The binder covered a surface of its target, an aspartate aminotransferase family protein from Pseudomonadota, made of several strands, their neighbouring loops and the side of a helix. The binder was a nanobody, numbered here sequentially along its chain, as is the target, rather than by an antibody scheme. All the structures and binding changes below were computed, and none was observed experimentally.

Target sequence: MEVYQEEGLFQRASELAPILESELQTIKGSQYVIDIRNFGMLGAIELEPIEGKPTARALSVFRECYSRGVLVRTTGDTVALCPPLIASEEQVKTAVQTLKESIAAID

Starting nanobody: QVQLVESGGGLVQAGGSLRLSCAVSGRTLGILSVGWFRQAPGKEREFVAGIDLIFGTTYVADSAKGRFTISRDNAKNSVYLQMDSLKPEDTALYYCAARGLYGNFDIYDADGYAYWGQGTQVTVSS

Computed backbone of the complex, before any changes:
Amino acid sequence: MEVYQEEGLFQRASELAPILESELQTIKGSQYVIDIRNFGMLGAIELEPIEGKPTARALSVFRECYSRGVLVRTTGDTVALCPPLIASEEQVKTAVQTLKESIAAID
Amino acid sequence: QVQLVESGGGLVQAGGSLRLSCAVSGRTLGILSVGWFRQAPGKEREFVAGIDLIFGTTYVADSAKGRFTISRDNAKNSVYLQMDSLKPEDTALYYCAARGLYGNFDIYDADGYAYWGQGTQVTVSS
């Protein structure tokens, strides 16, 4: 039983990572976004820093995502999203769409 | 488990240069950034420089801007601090530290770093 569940999770990862990548690319052109990368189930967005206030823009995105029920991580002006392997395809899409809307909502 | 090992410290005259290395090993998946901190005797630990391992973006403390450069070599799993135009006030124990997926503190904030090296001494004589 555990072996079948683990194999299913490996299959899910191979199916979900392209979906995460595809959804992250929809963030291209959003305000302040200067780069996008992903590695497996880790996606990341680089934000143009506020002059004189490094980190502040990513923290604003974090707060907006959090208020909308999505937990992202920050380092500097980078925002990282790592959906769990048990996430549904729709949950991955919703998380990324929430991140996109959060970026649009900050000043 | 992540292990960080600093090297490259030593004694140097004012105006000189040193290159510090931080070798990162173990379970490194999810390490988002590496930072260099320093602590002089009787002072609090302070941020020197940091690098985002995803995009390569660097952050340098005002006291070190124009003199210190942080870089990485992914093939060697190493982060470097090139220190030029060294001053006696740069004398300190230098630590590298790693920040992972957990915590929401600034890259400048030592509390956001889960893994720490043992430190390497830099002494700048006048």
């Amino acid at each position: 039983m555990e072996v079948y569940q683990e194999e299913g999770l490996f299959q899910r990862a191979s199916e979900l990572a392209p979906i995460l990548e595809s959804e992250l690319q929809t963030i291209k052109g959003s305000q302040y976004v200067i780069d996008i990368r992903n590695f497996g189930m880790l996606g990341a967005i680089e934000l143009e820093p506020i002059e004189g206030k490094p980190t502040a823009r990513a923290l604003s995105v974090f707060r907006e995502c959090y208020s909308r029920g999505v937990l992202v991580r920050t380092t500097g002006d980078t925002v990282a999203l790592c959906p769990p392997l048990i996430a549904s395809e729709e949950q991955v899409k919703t998380a990324v769409q929430t991140l996109k809307e959060s970026i649009a909502a900050i000043d | 488990q992540v292990q960080l090992v600093e090297s490259g410290g030593g004694l140097v005259q004012a105006g000189g240069s040193l290159r510090l290395s931080c070798a990162v090993s173990g379970r490194t998946l999810g390490i988002l950034s590496v930072g260099w901190f320093r602590q002089a005797p009787g002072k609090e630990r302070e941020f020197v420089a940091g690098i985002d391992l995803i995009f390569g973006t660097t952050y340098v403390a005002d006291s070190a801007k124009g003199r210190f450069t942080i870089s990485r070599d992914n093939a060697k799993n190493s982060v470097y601090l090139q220190m030029d135009s060294l001053k006696p006030e740069d004398t300190a124990l230098y630590y590298c530290a790693a920040r992972g997926l957990y915590g929401n503190f600034d890259i400048y904030d030592a509390d956001g770093y889960a893994y720490w090296g043992q430190g390497t001494q830099v002494t700048v004589s006048s």

In the starting model, the nanobody's CDR2 loop lay across the target's strands around R37, A44 and E46. CDR1 met the target's T75 and A80, while CDR3 ran along target residues R73 to G76 and reached P54, T55 and F62. All mutations were in the nanobody. Each mutant was built on, and compared with, the best design up to that point, called the current lead.

The likely effect of F55M, G103Q and D106V together was much weaker predicted binding. F55 in CDR2 had been nestled among the target's D35, I36, R37, A44, I45, E46 and T78. In CDR3, G103 had grazed the target's R73, and D106 had rested on its T55. The mutant could not be placed reliably. Replacing a well-surrounded ring with flexible methionine was a plausible cause, but the mutations could not be judged separately.

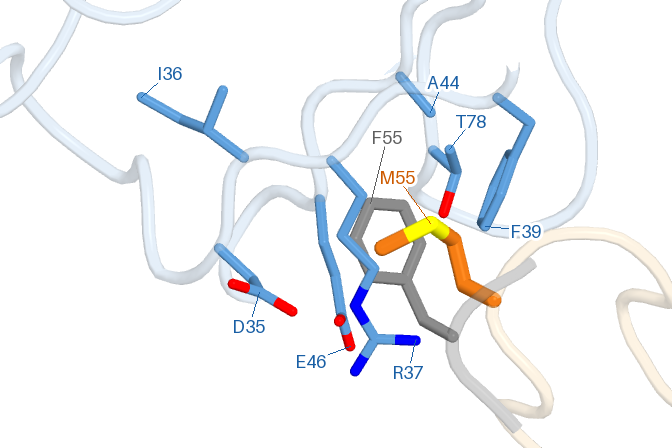
F55M beside the target's D35, R37, A44, E46 and T78, with the old side chain gray, the new one orange and target residues blue. These views use one predicted model apiece and draw its polar contacts as dashes; some don't hold up in repeat predictions, and the text doesn't count them.

Taken on its own, S33K appeared to disfavor binding strongly in the prediction. This CDR1 serine had hydrogen-bonded to the target's T75, and with lysine no dependable complex emerged. A long, charged side chain probably could not fit where a small hydroxyl had sat.

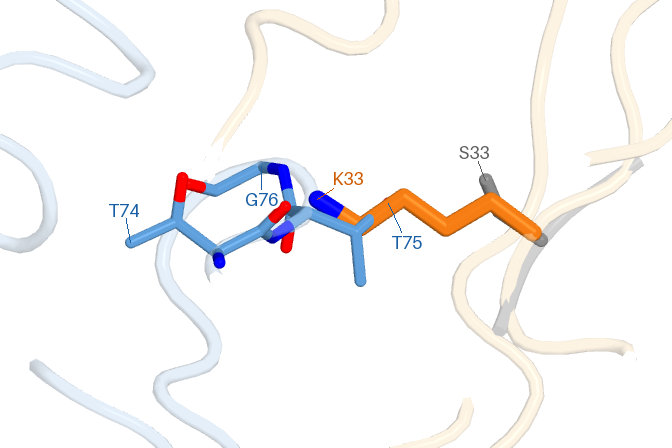
S33K, laid onto the earlier design's pose, near the target's T74, T75 and G76.

F55Y is worth a look because it sharply impaired predicted binding. Tyrosine adds only a hydroxyl to the ring, yet the binding position became uncertain. The site along the target's D35 to R37 and A44 to E46 may have offered neither room nor a partner for that group.

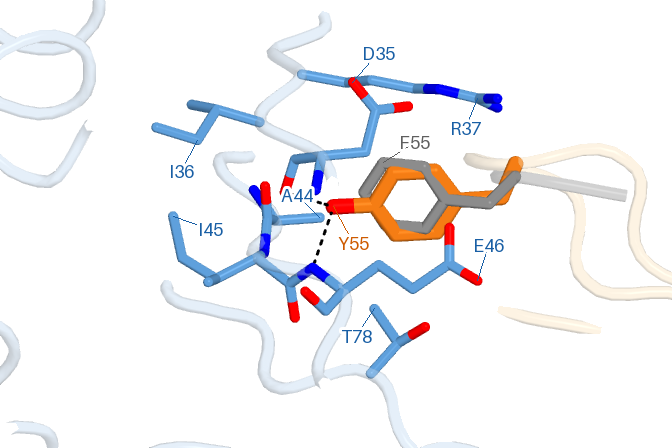
F55Y among the target's D35, I36, R37, A44, I45, E46 and T78.

G103T came out as a regression from the current lead in modelled binding, with no trustworthy placement. Glycine's faint contact with the target's R73 explained little. Glycine can adopt backbone angles that branched threonine resists, so the shape of CDR3 may have suffered.

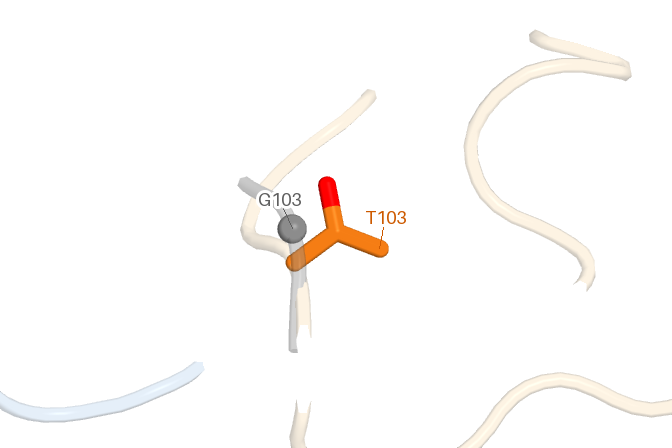
G103T, with no target residue close enough to be drawn.

The likely effect of pairing S33R with Y59L was that predicted binding became far weaker. Besides the serine's bond to the target's T75, this put at risk the contacts of CDR2's Y59, which lay against the target's G76 and hydrogen-bonded to the backbone of D77. Leucine has no side-chain group to make that bond. No reliable complex was obtained, and either mutation could have been responsible.

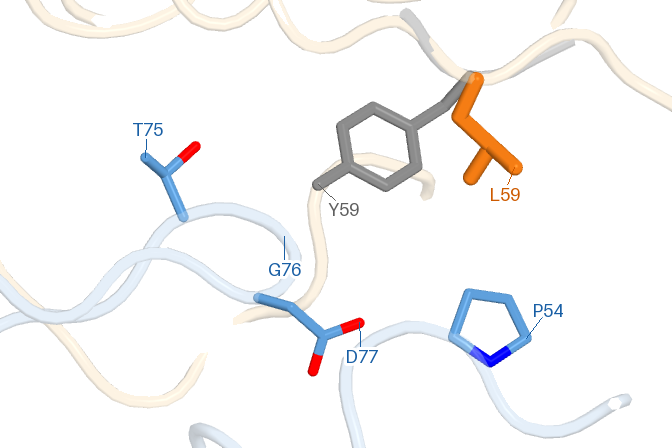
Y59L, laid onto the earlier design's pose, near the target's P54, T75, G76 and D77.

By itself, R99K appeared to favor binding in the model. Lysine kept this CDR3 position's hydrogen bond to the backbone of the target's T74 and added contact with T75, against which the nanobody's S33 now also packed. The slimmer side chain may have allowed a closer fit while preserving the charge. This mutant became the current lead.

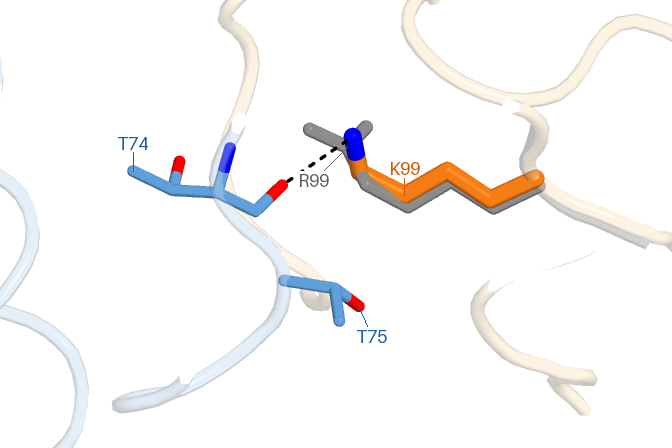
R99K beside the target's T74 and T75.

T57R deserves attention because it improved predicted binding. In CDR2, threonine had hydrogen-bonded to the target's E46. Arginine formed a salt bridge with that glutamate and also reached the target's P49, so both its charge and its length probably helped. It was carried forward alongside R99K.

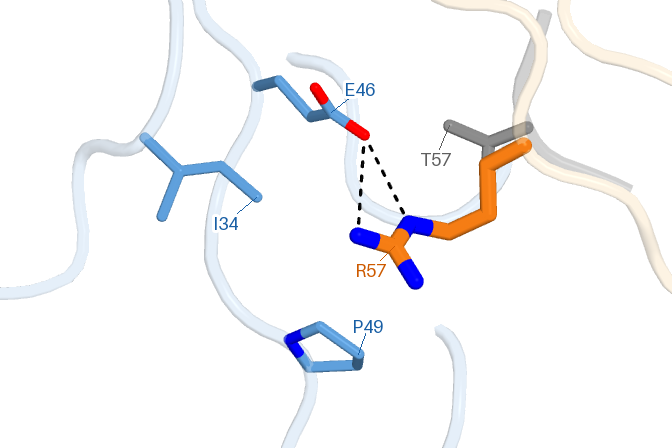
T57R near the target's I34, E46 and P49.

S33R with R57N marked a large computed regression from the current lead. Asparagine is neutral and so could not keep the salt bridge to the target's E46, while arginine again replaced the small serine facing T75. The mutant had no dependable placement, leaving each mutation's share unknown.

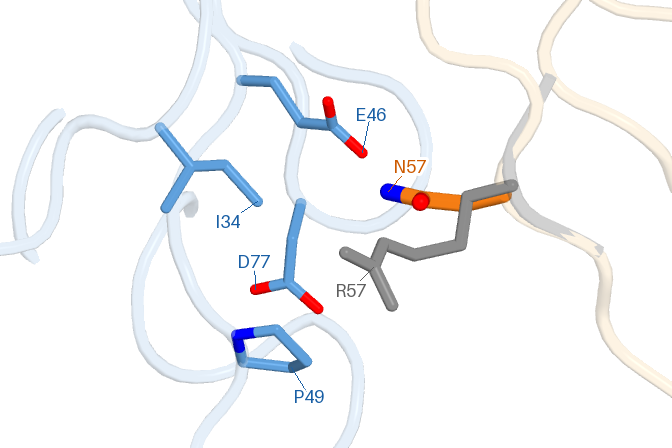
R57N, laid onto the earlier design's pose, near the target's I34, E46, P49 and D77.

The predicted effect of L32I was weaker binding. Leucine in CDR1 had touched both T75 and A80 of the target, whereas isoleucine kept only T75. The two residues are the same size, but isoleucine branches closer to the backbone, which apparently left it less able to reach A80.

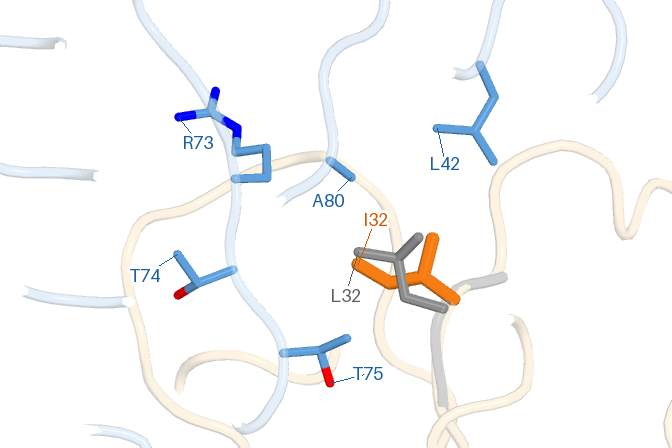
L32I near the target's L42, R73, T74, T75 and A80.

On its own, D52R appeared to disfavor modelled binding heavily. The CDR2 aspartate had hydrogen-bonded to the target's T78, and the arginine mutant could not be positioned with confidence. A short hydrogen-bond acceptor had become a long, positive donor, which probably suited neither the space nor the partner.

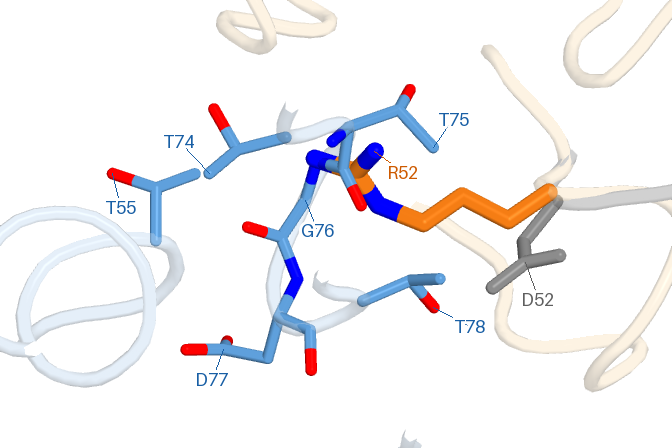
D52R, laid onto the earlier design's pose, near the target's T75, G76, D77 and T78.

The combination of G30F, S33Y and D52T is instructive because it greatly impaired predicted binding. Tyrosine still lay against the target's T75 but lacked serine's hydrogen bond, and threonine lost aspartate's bond to T78. Position 30 in CDR1 merely traded a faint contact with the target's L42 for one with C82. Elsewhere, contacts shifted both ways, and the nanobody's L32 left the target's A80. The lost hydrogen bonds were likely contributors, though neither was isolated.

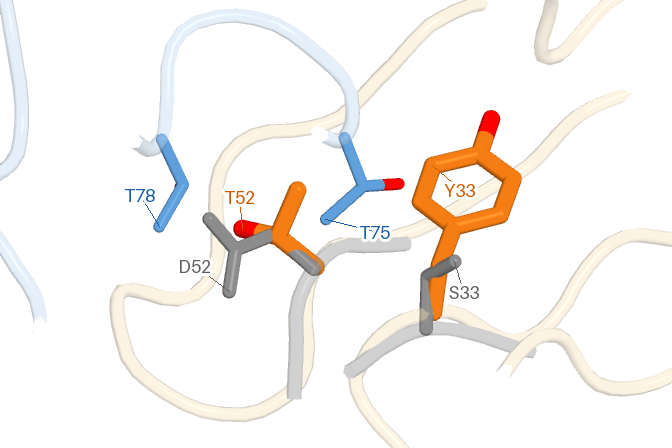
S33Y and D52T beside the target's T75 and T78.

G30S with S33G registered as a steep predicted regression from the current lead. Serine at position 30 made no lasting contact, and glycine at 33 only brushed the target's T75. In CDR3, N104 gained a hydrogen bond to the backbone of the target's V72, but L101 lost contact with C82. Although G30S may have contributed, the result suggested that position 33 needed its hydroxyl as well as its small size.

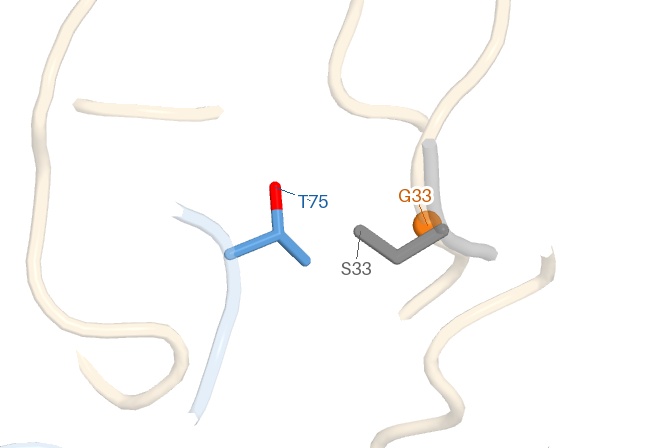
S33G beside the target's T75.

The likely effect of I54L was that computed binding became neither stronger nor weaker. This CDR2 position kept its backbone hydrogen bond to the target's R37 and its contact with A44, but exchanged packing against R37 for packing against F39 and T78. The trade seemed roughly even, and the current lead stood.

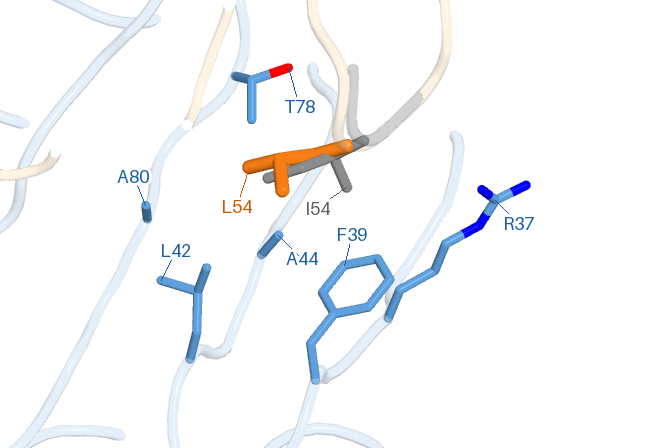
I54L among the target's R37, F39, L42, A44, T78 and A80.

Taken alone, D111N appeared to be about neutral for predicted binding. Neither residue at this CDR3 position made sustained contact with the target, which fitted the result. The nanobody's L101 picked up contact with the target's R73 without evident benefit, and the mutation was not kept.

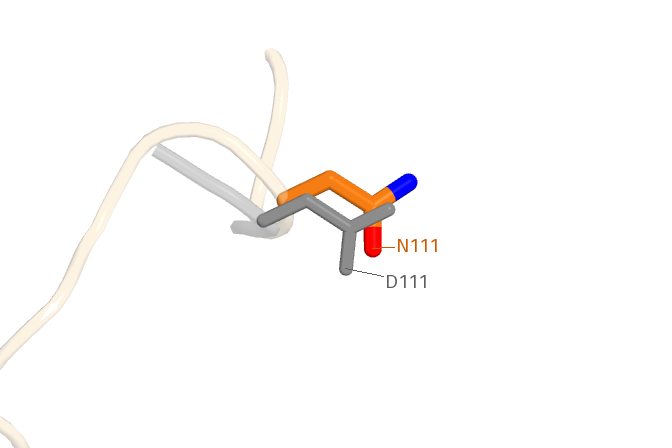
D111N, with no target residue close enough to be drawn.

I54L with F105N merits a look because the pair improved computed binding. Leucine made the same contacts as before. In CDR3, F105 had only skimmed the target's T74, whereas asparagine settled against T74 and the helix residue L59 and formed backbone hydrogen bonds with T74. This came despite the nanobody's K99 losing its bond to T74, N104 leaving the target's F62, and D106 leaving T55. Since I54L alone had been neutral, F105N was the likelier source of the gain, though the two may have cooperated. Both joined the current lead.

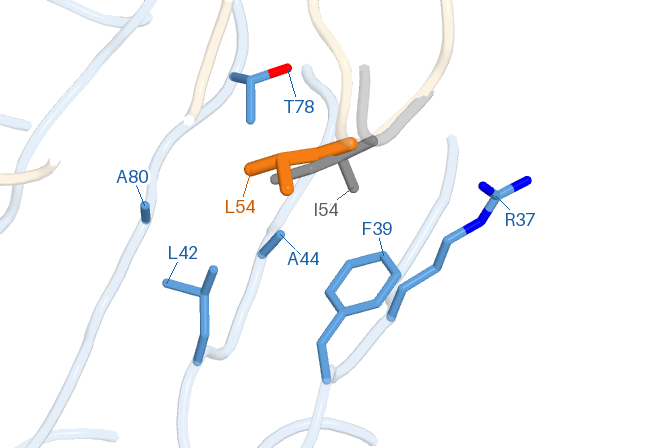
I54L in the double mutant, among the target's R37, F39, L42, A44, T78 and A80.

L29F, D111N and G112S together scored as a predicted improvement on the current lead. In CDR1, leucine had hardly reached the target's F39, while the larger phenylalanine lay against L42 and C82, a nonpolar patch suited to a ring. Positions 111 and 112 in CDR3 made no persistent contact before or after, and the nanobody's K99 regained its bond to the backbone of the target's T74. The contacts pointed to L29F, but it was never tested alone. All three were carried forward.

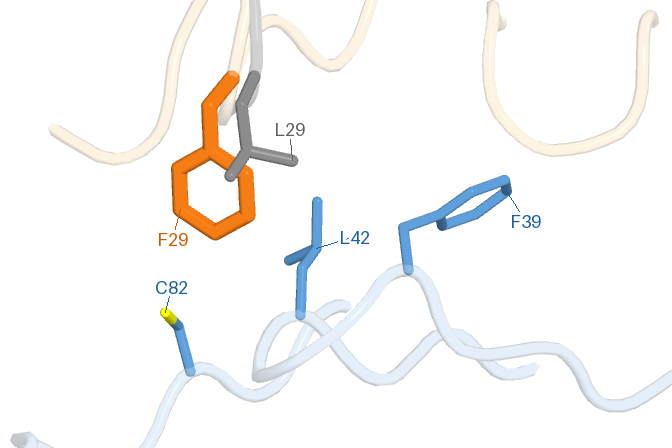
L29F near the target's F39, L42 and C82.

The expected effect of N105L was little change in binding. In the current lead, asparagine had touched the target's L59 and T74 and hydrogen-bonded to R73 and the T74 backbone. Leucine gave up those bonds but rested against L59, F62 and R73. Nonpolar contact seemed able to substitute for polar contact here, and asparagine stayed.

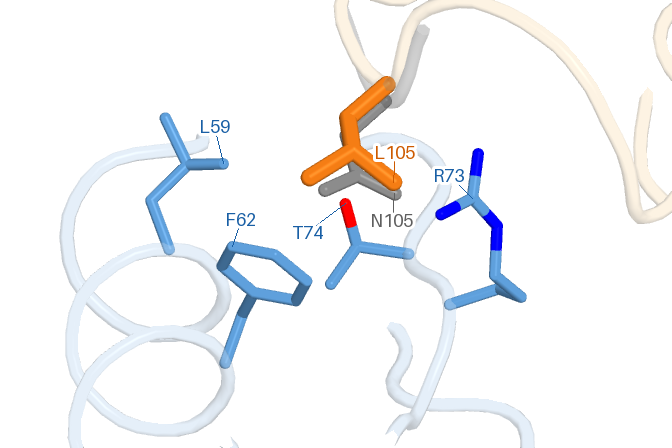
N105L among the target's L59, F62, R73 and T74.

Taken by itself, G103W appeared to disfavor binding in the model. Glycine by then made a backbone hydrogen bond to the target's R73. Tryptophan lost it, and new contact with the target's L71 and R73, along with the nanobody's L101 meeting R73, did not compensate. As with threonine, adding a side chain may have disturbed the loop's backbone.

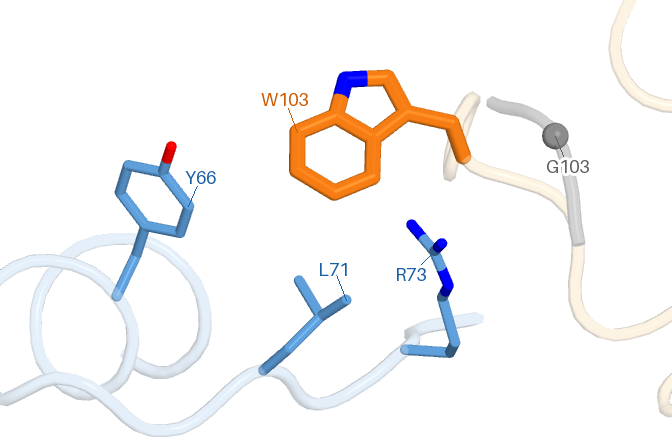
G103W near the target's Y66, L71 and R73.

The best design overall carried L29F, I54L, T57R, R99K, F105N, D111N and G112S. It was predicted to bind far better than the starting nanobody, and its interface was modelled with confidence.

Final nanobody: QVQLVESGGGLVQAGGSLRLSCAVSGRTFGILSVGWFRQAPGKEREFVAGIDLLFGRTYVADSAKGRFTISRDNAKNSVYLQMDSLKPEDTALYYCAAKGLYGNNDIYDANSYAYWGQGTQVTVSS

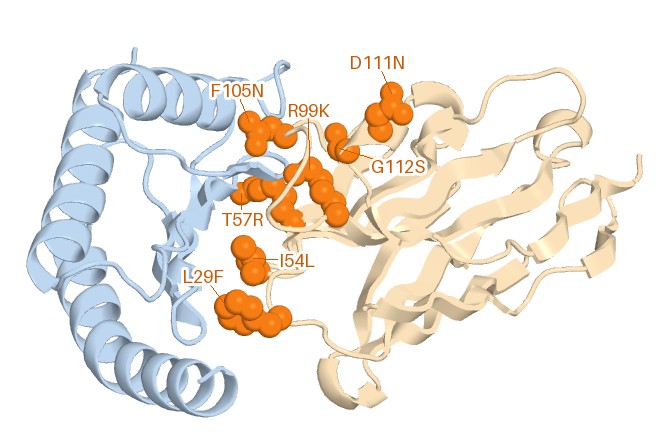
The whole final complex, with the target pale blue, the nanobody pale orange and side chains that differ from the start as orange spheres.

For this target, the predictions favored nonpolar packing on the strands, held by a few well-placed polar groups. In CDR2, they favored phenylalanine at 55, leucine or isoleucine at 54, aspartate at 52 facing the target's T78, and arginine at 57 facing its E46. Tyrosine at 59 also bonded to the target, though it was never changed alone. In CDR1, they favored serine at 33 against the target's T75, leucine at 32 reaching A80, and probably phenylalanine at 29 over L42 and C82. In CDR3, they favored lysine at 99, glycine at 103, and a medium-sized residue at 105, asparagine or leucine, that reached the target's L59.

The changes to avoid, by the same predictions, were a hydroxyl on the ring at 55, arginine at 52, isoleucine at 32, threonine or tryptophan at 103, and replacement of the serine at 33, since every mutant that altered it fared far worse.